Interviewer: The binder covers a mostly loop-built surface of a pentapeptide repeat-containing protein from an unclassified Gemella.

Target: MSQTELNEMIEKHRLWLNNEVGGVRLNLSGAYLSDADLRYANLSDANLSDANLRYANLRNADLNYANLRYVKAIAFIEYMAKDYDEKH

Starting binder: SLEDFLAAVATDPDVSPEEAREAASQVSPSVVALVVISVANEFGVEPELEIVRDEDGEPRVDVEADVSGLTDEQRREIGRRIVELLRAAARAQ

Structure prediction before any mutation:
């Protein structure tokens, strides 16, 4: 899935969260999101079960109430901690 | 539960379950979830994790993970890395 397609789905999710016309709850179950840019994304209440988030950038993303069962995120941690230390 | 998971992996003499819970309390549930998932995945563990609404409507990490197939050293390493990363994330907050 392209970053452009992902951004469009996230915007529809925002509409869904606000009960606005055109809103569609974000369902990325089993999605291949390796290397995706998800910084500051509002992913609350999203279904991300079985998603591949390896090397995805989720800095400051909101995952509250999200389904993260069996998500894969290996190697993400090293980049997350390094980004914090280097930026400050 | 997050508490049961941390008790199972925070067994290193230098990393207690209480220290792990304290570190987790300093960051958002989203950060806790990502750290737990990512470290567990480094050791071949795929947790069942959700961030749920607790009885007060607040977000809470709910995790179940089978670590029985790991050695004691592997479990200790998971605990050390989790606390290290949670503390690093808290410093950046």
């Amino acid at each position: 899935m392209s970053q452009t397609e992902l951004n469009e789905m996230i915007e529809k999710h925002r509409l869904w969260l606000n009960n606005e016309v055109g809103g569609v709850r974000l369902n990325l179950s089993g999605a291949y999101l390796s290397d995706a840019d998800l910084r500051y994304a509002n992913l609350s209440d999203a279904n991300l079960s079985d998603a591949n988030l390896r090397y995805a950038n989720l800095r400051n993303a909101d995952l509250n109430y999200a389904n993260l069962r069996y998500v894969k995120a290996i190697a993400f941690i090293e980049y997350m901690a390094k980004d914090y230390d280097e930026k400050h | 539960s997050l508490e049961d998971f941390l008790a199972a992996v925070a067994t290193d003499p230098d990393v207690s379950p209480e220290e792990a819970r304290e570190a987790a309390s300093q960051v958002s549930p989203s950060v806790v979830a990502l750290v737990v998932i990512s470290v567990a995945n480094e050791f071949g563990v795929e947790p069942e994790l959700e961030i749920v609404r607790d009885e007060d409507g607040e977000p809470r990490v709910d995790v179940e993970a089978d670590v029985s197939g790991l050695t004691d050293e592997q479990r200790r390493e998971i605990g050390r890395r989790i606390v290290e990363l949670l503390r690093a994330a808290a410093r950046a907050q």

How do they meet?

Designer: The binder's first strand pairs with the backbone of target Y65 to R69, while its third helix covers a hydrophobic patch including target L58, L63 and V71. Every structure and outcome here is computed, not measured.

Interviewer: Do S38M and L85V strengthen predicted binding?

Designer: No, it weakens greatly, with no reliable pose. Binder S38 hydrogen-bonds to the target's A73 backbone and, like binder L85, touches target I77. Methionine lacks the hydroxyl and may crowd this spot.

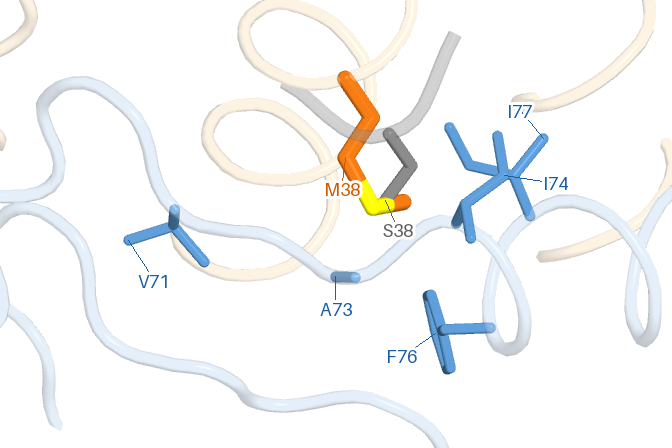
S38M near target A73 and I77, with the old side chain gray, the new orange and target residues blue. These views use one predicted model apiece and draw its polar contacts as dashes; some don't hold up in repeat predictions, and the text doesn't count them.

Interviewer: Do L49V and R53I push affinity up or down?

Designer: Far down in the prediction, and placement becomes uncertain. Binder L49 lies against target L68, and binder R53 salt-bridges target D45. Valine has less reach and isoleucine no charge, so either could matter.

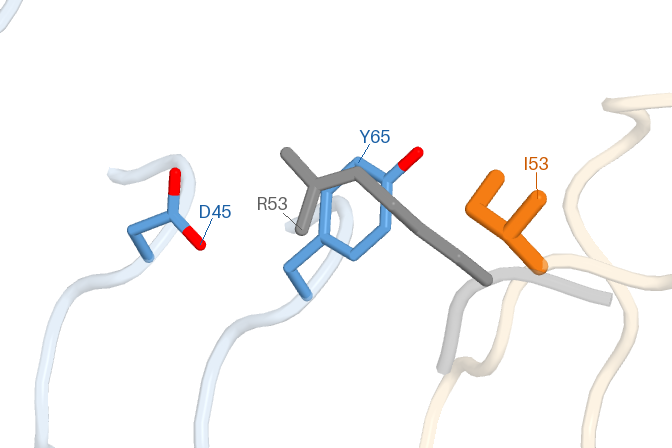
R53I near target D45 and Y65.

Interviewer: Following V35I and P59L, how does the binder compare?

Designer: It is expected to bind far worse, without a settled pose. Binder V35 only grazes target I77, whereas P59, on the second strand, rests against target N64 and Y65. Losing that compact ring is my suspicion.

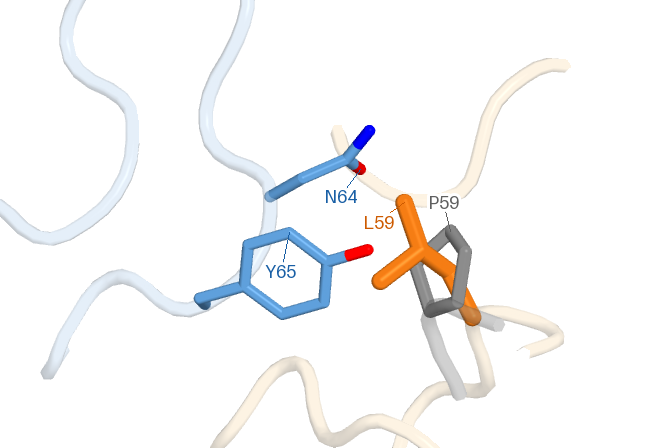
P59L, laid onto the earlier design's pose, near target N64 and Y65.

Interviewer: Are P29Y and R53Y beneficial, detrimental or neutral?

Designer: Strongly detrimental, as modelled, leaving the docking unclear. Binder P29 hardly reaches target N64, but R53 again gives up the charge that complements target D45.

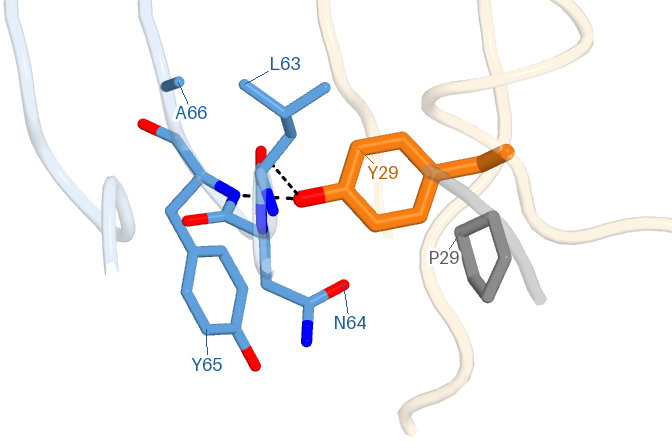
P29Y near target L63 to A66.

Interviewer: Do E42Q and L85K bring stronger binding?

Designer: No, predicted binding roughly matches the working design, which stays. Binder position 42 loses a faint touch on target I74, and position 85, in the fourth helix, leaves target I77. Those contacts seem dispensable.

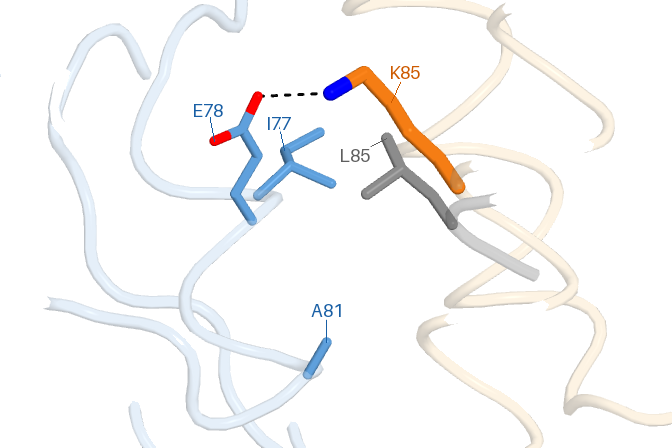
L85K near target I77, E78 and A81.

Interviewer: Which way do S38D, N41Q and E58D move affinity?

Designer: Down, by prediction, with no dependable pose. Binder S38 and N41 both hydrogen-bond to the target's A73 backbone, which added charge or length may disturb. Binder E58 only skims target Y65.

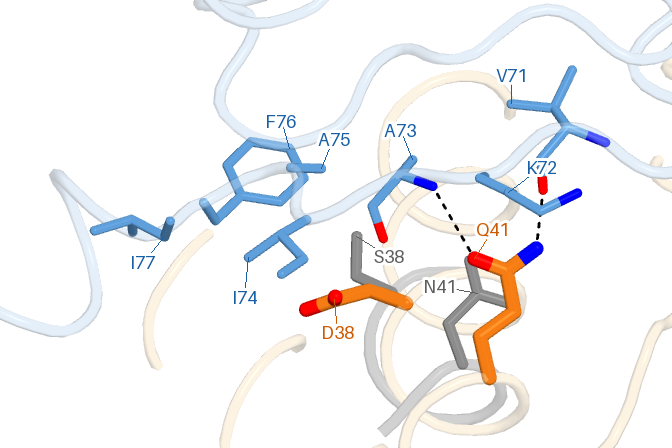
S38D and N41Q near target V71 to I77.

Interviewer: How does the binder fare with S38T and I51N?

Designer: Far worse in modelled binding, with its position unresolved. Binder I51 nestles against target L63, N64 and L68, a largely greasy site that probably suits asparagine poorly. Threonine keeps a hydroxyl at 38 but adds bulk.

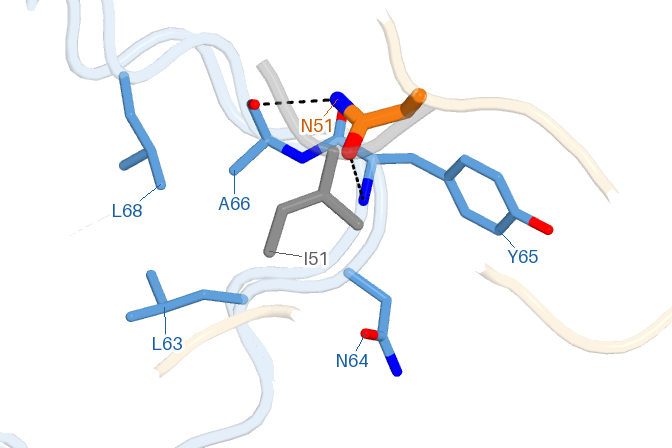
I51N near target L63, N64 and L68.

Interviewer: What label fits L34Y with P59K?

Designer: Heavily detrimental in the prediction, and no clear complex emerges. Binder L34 meets target L58, L63 and F76, where tyrosine may be too large or polar. The proline against target Y65 also goes.

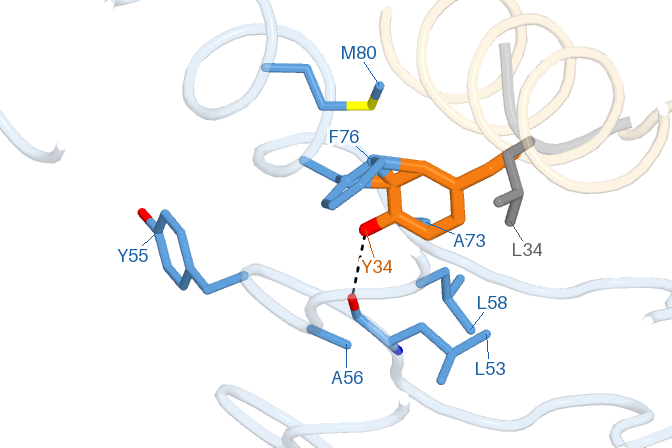
L34Y near target L58, A73 and F76.

Interviewer: Do G57F and R91N tighten binding?

Designer: No, computed binding drops steeply and the pose is uncertain. Binder G57 hydrogen-bonds through its backbone to target Y65, perhaps needing a shape that favors glycine. Binder R91 merely brushes target D85.

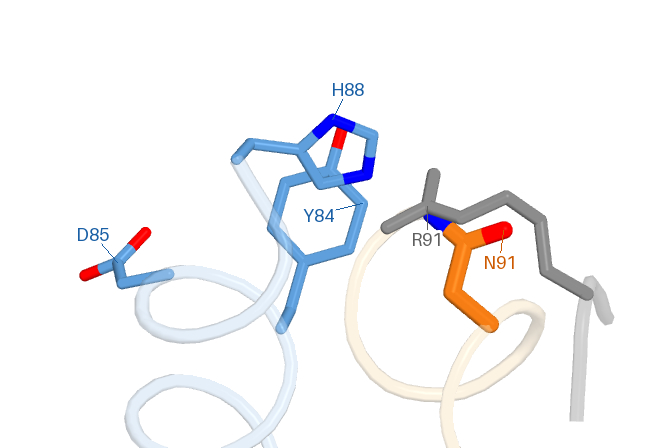
R91N near target Y84, D85 and H88.

Interviewer: Do P47V and E48A raise or lower affinity?

Designer: They raise predicted affinity greatly, giving a new working design. Binder V47 keeps the backbone bond to target Y70, while A48 still touches that tyrosine but loses glutamate's hydrogen bond. The contacts don't explain the gain, though valine may suit the entry to the strand better than proline.

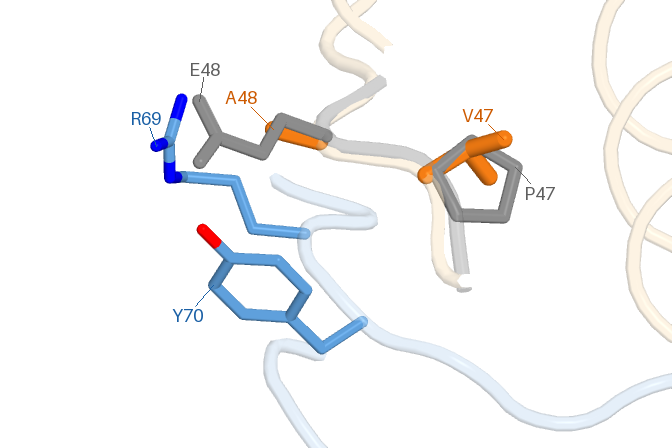
P47V and E48A near target R69 and Y70.

Interviewer: After N41T and E42L, how does binding compare?

Designer: It is predicted to be comparable, so neither is kept. Binder T41 retains the bond to target A73 and adds contact with target R54, A73 and I74, while L42 reaches target I74 and M80. Binder L85 leaves target I77, however.

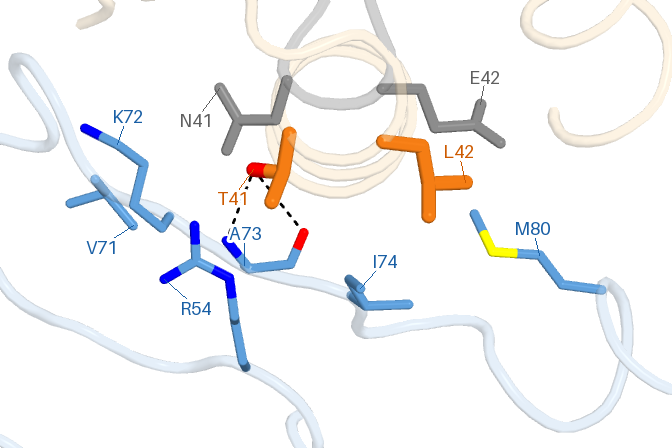
N41T and E42L near target R54, A73, I74 and M80.

Interviewer: How would you label L34W and A89P?

Designer: Detrimental to predicted binding. Binder W34 trades target L63 and F76 for L53 and A73, the pose shifts, and binder S38 loses its bond to target A73. The big ring may displace the helix, though proline at 89 could also distort the fourth helix.

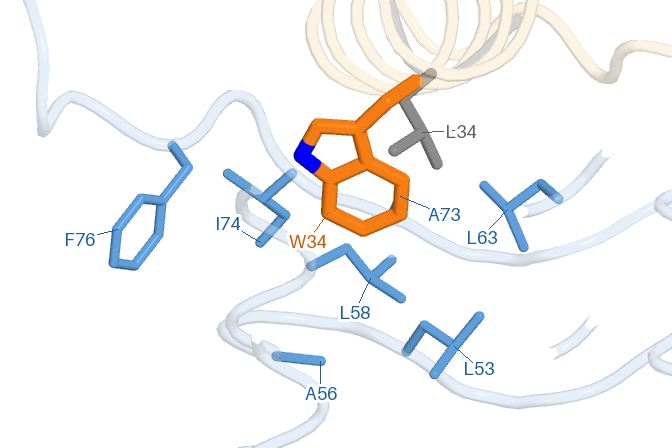
L34W near target L53, L58, L63 and F76.

Interviewer: Do E50T and P59L improve binding?

Designer: No, it is expected to weaken sharply, with no trustworthy placement. Binder E50 lies along target N67 and R69, plausibly complementing the arginine's charge. Threonine is shorter and neutral, and P59L again removes the ring beside target Y65.

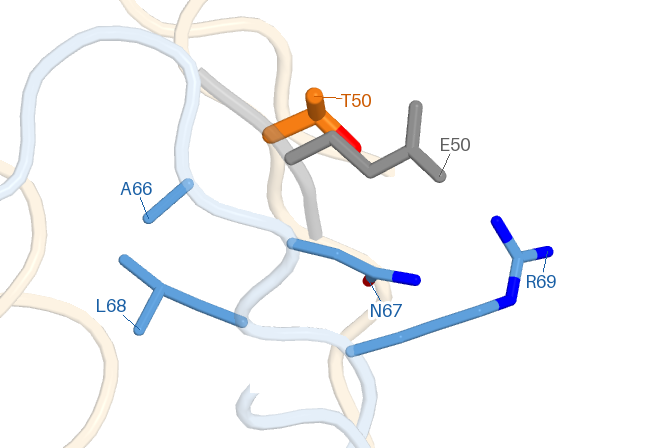
E50T near target N67 and R69.

Interviewer: Up or down for N41T with E46D?

Designer: Up, as computed, and both enter the working design. Binder D46, in the loop, keeps the salt bridge to target K72 and adds contact with target Y70. Binder T41 keeps its bond to target A73, and binder I37 gains target K72 and A73. Shorter side chains may allow a closer fit.

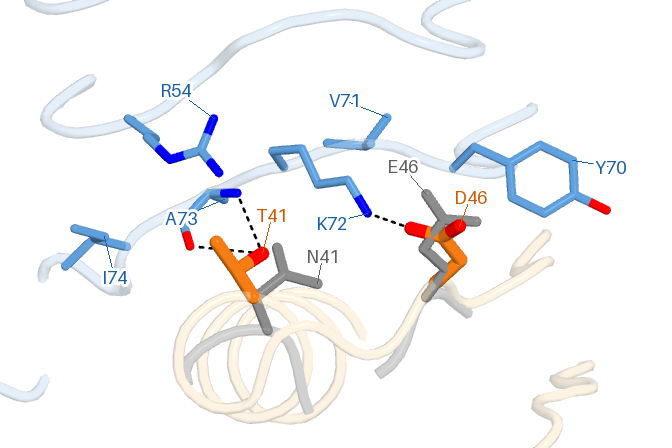
N41T and E46D near target Y70, K72 and A73.

Interviewer: Where do S38P, E50Q and A92H leave the binder?

Designer: With far weaker predicted binding. Binder P38 touches target A73, but Q50 loses target R69 and H92 loses target Y84. Binder I37 and I51 shed contacts too, possibly because proline distorts the third helix.

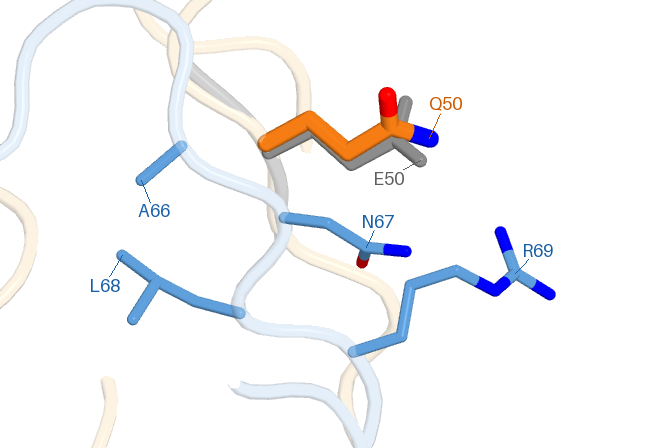
E50Q near target N67 and R69.

Interviewer: Which label goes with R21A, E42L and L85V?

Designer: Beneficial in the model, and all are carried forward. Binder L42 gains hydrophobic contact with target I74, and V85 exchanges a graze on target I77 for packing against M80. Position 21 has no steady contact either way. Credit is uncertain, since E42L and L85V each appeared earlier in steps that brought no gain.

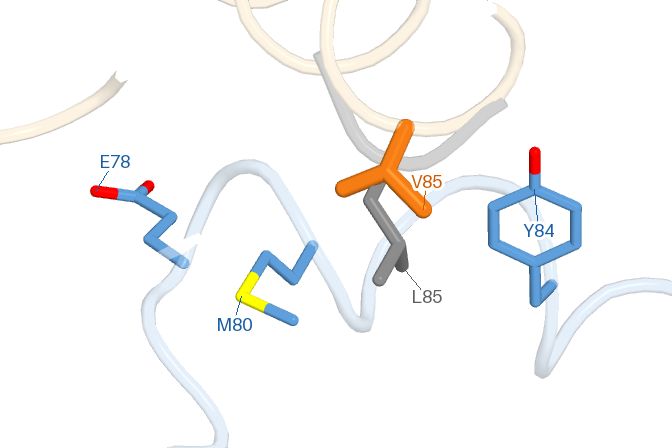
L85V near target E78, M80 and Y84.

Interviewer: Do D46S and E84L make binding stronger?

Designer: No, the prediction is about level, so the working design stands. Binder S46 replaces the salt bridge to target K72 with a hydrogen bond and leaves target Y70, while position 84 stays out of steady contact. A neutral polar partner seems enough for that lysine.

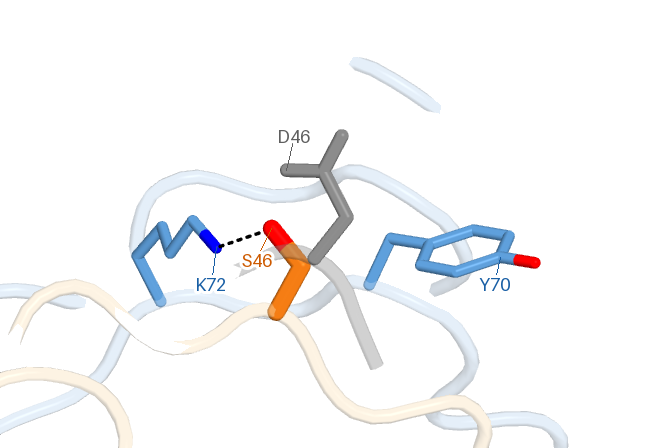
D46S near target Y70 and K72.

Interviewer: Which direction do L34N, I37M and A48L take affinity?

Designer: Steeply down, by prediction, with no convincing pose. Binder L34 covers target L58 and L63, I37 covers target L68 and V71 to A73, and A48 sits against target R69 and Y70. Polar asparagine seems ill-suited to those leucines, but the longer side chains may also fit badly.

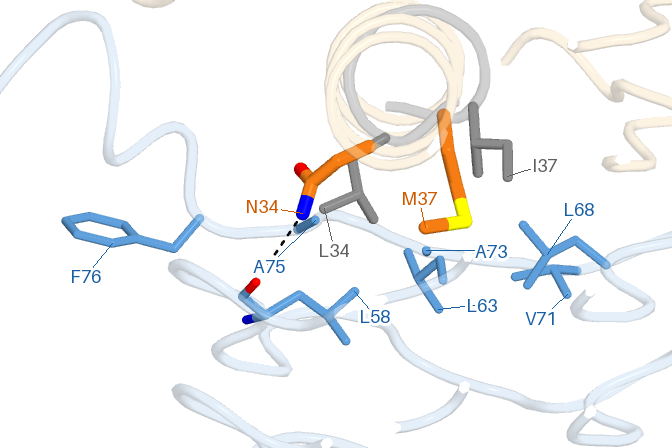
I37M and L34N near target L58, L63, L68 and V71.

Interviewer: Which design comes out best?

Designer: The one carrying R21A, N41T, E42L, E46D, P47V, E48A and L85V, predicted to bind far better than the start, with a confidently modelled interface.

Final binder: SLEDFLAAVATDPDVSPEEAAEAASQVSPSVVALVVISVATLFGVDVALEIVRDEDGEPRVDVEADVSGLTDEQRREIGRRIVEVLRAAARAQ

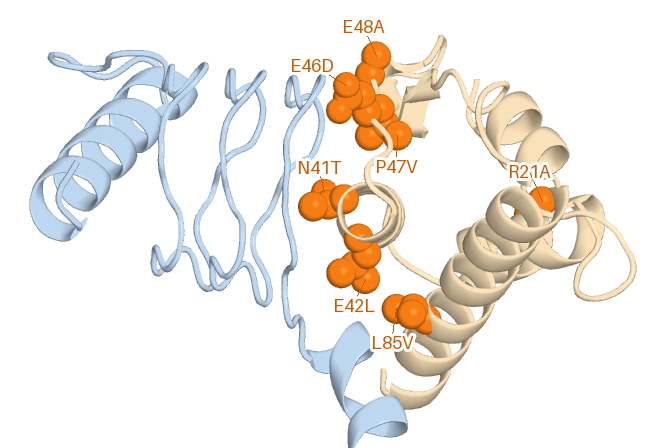
The final complex, with the target pale blue, the binder pale orange and changed side chains as orange spheres.

Interviewer: What does this target want from a binder?

Designer: The predictions favor backbone pairing from binder V47, L49 and I51 along target Y65 to Y70, with aliphatic side chains at binder 34, 37, 49 and 51 covering the target's leucines and V71. They favor small hydroxyl residues at 38 and 41 for the target's A73 backbone, alanine at 48, and a short polar partner at 46 for target K72. Binder L42 and V85 add hydrophobic contact with target I74 and M80.

Because swaps came in groups, the warnings are inferences. The predictions favor keeping binder E50 beside target R69, R53 opposite target D45, and G57 and P59 by target Y65. They disfavor aromatic or polar residues at 34, asparagine at 51, and bulk, charge or proline at 38.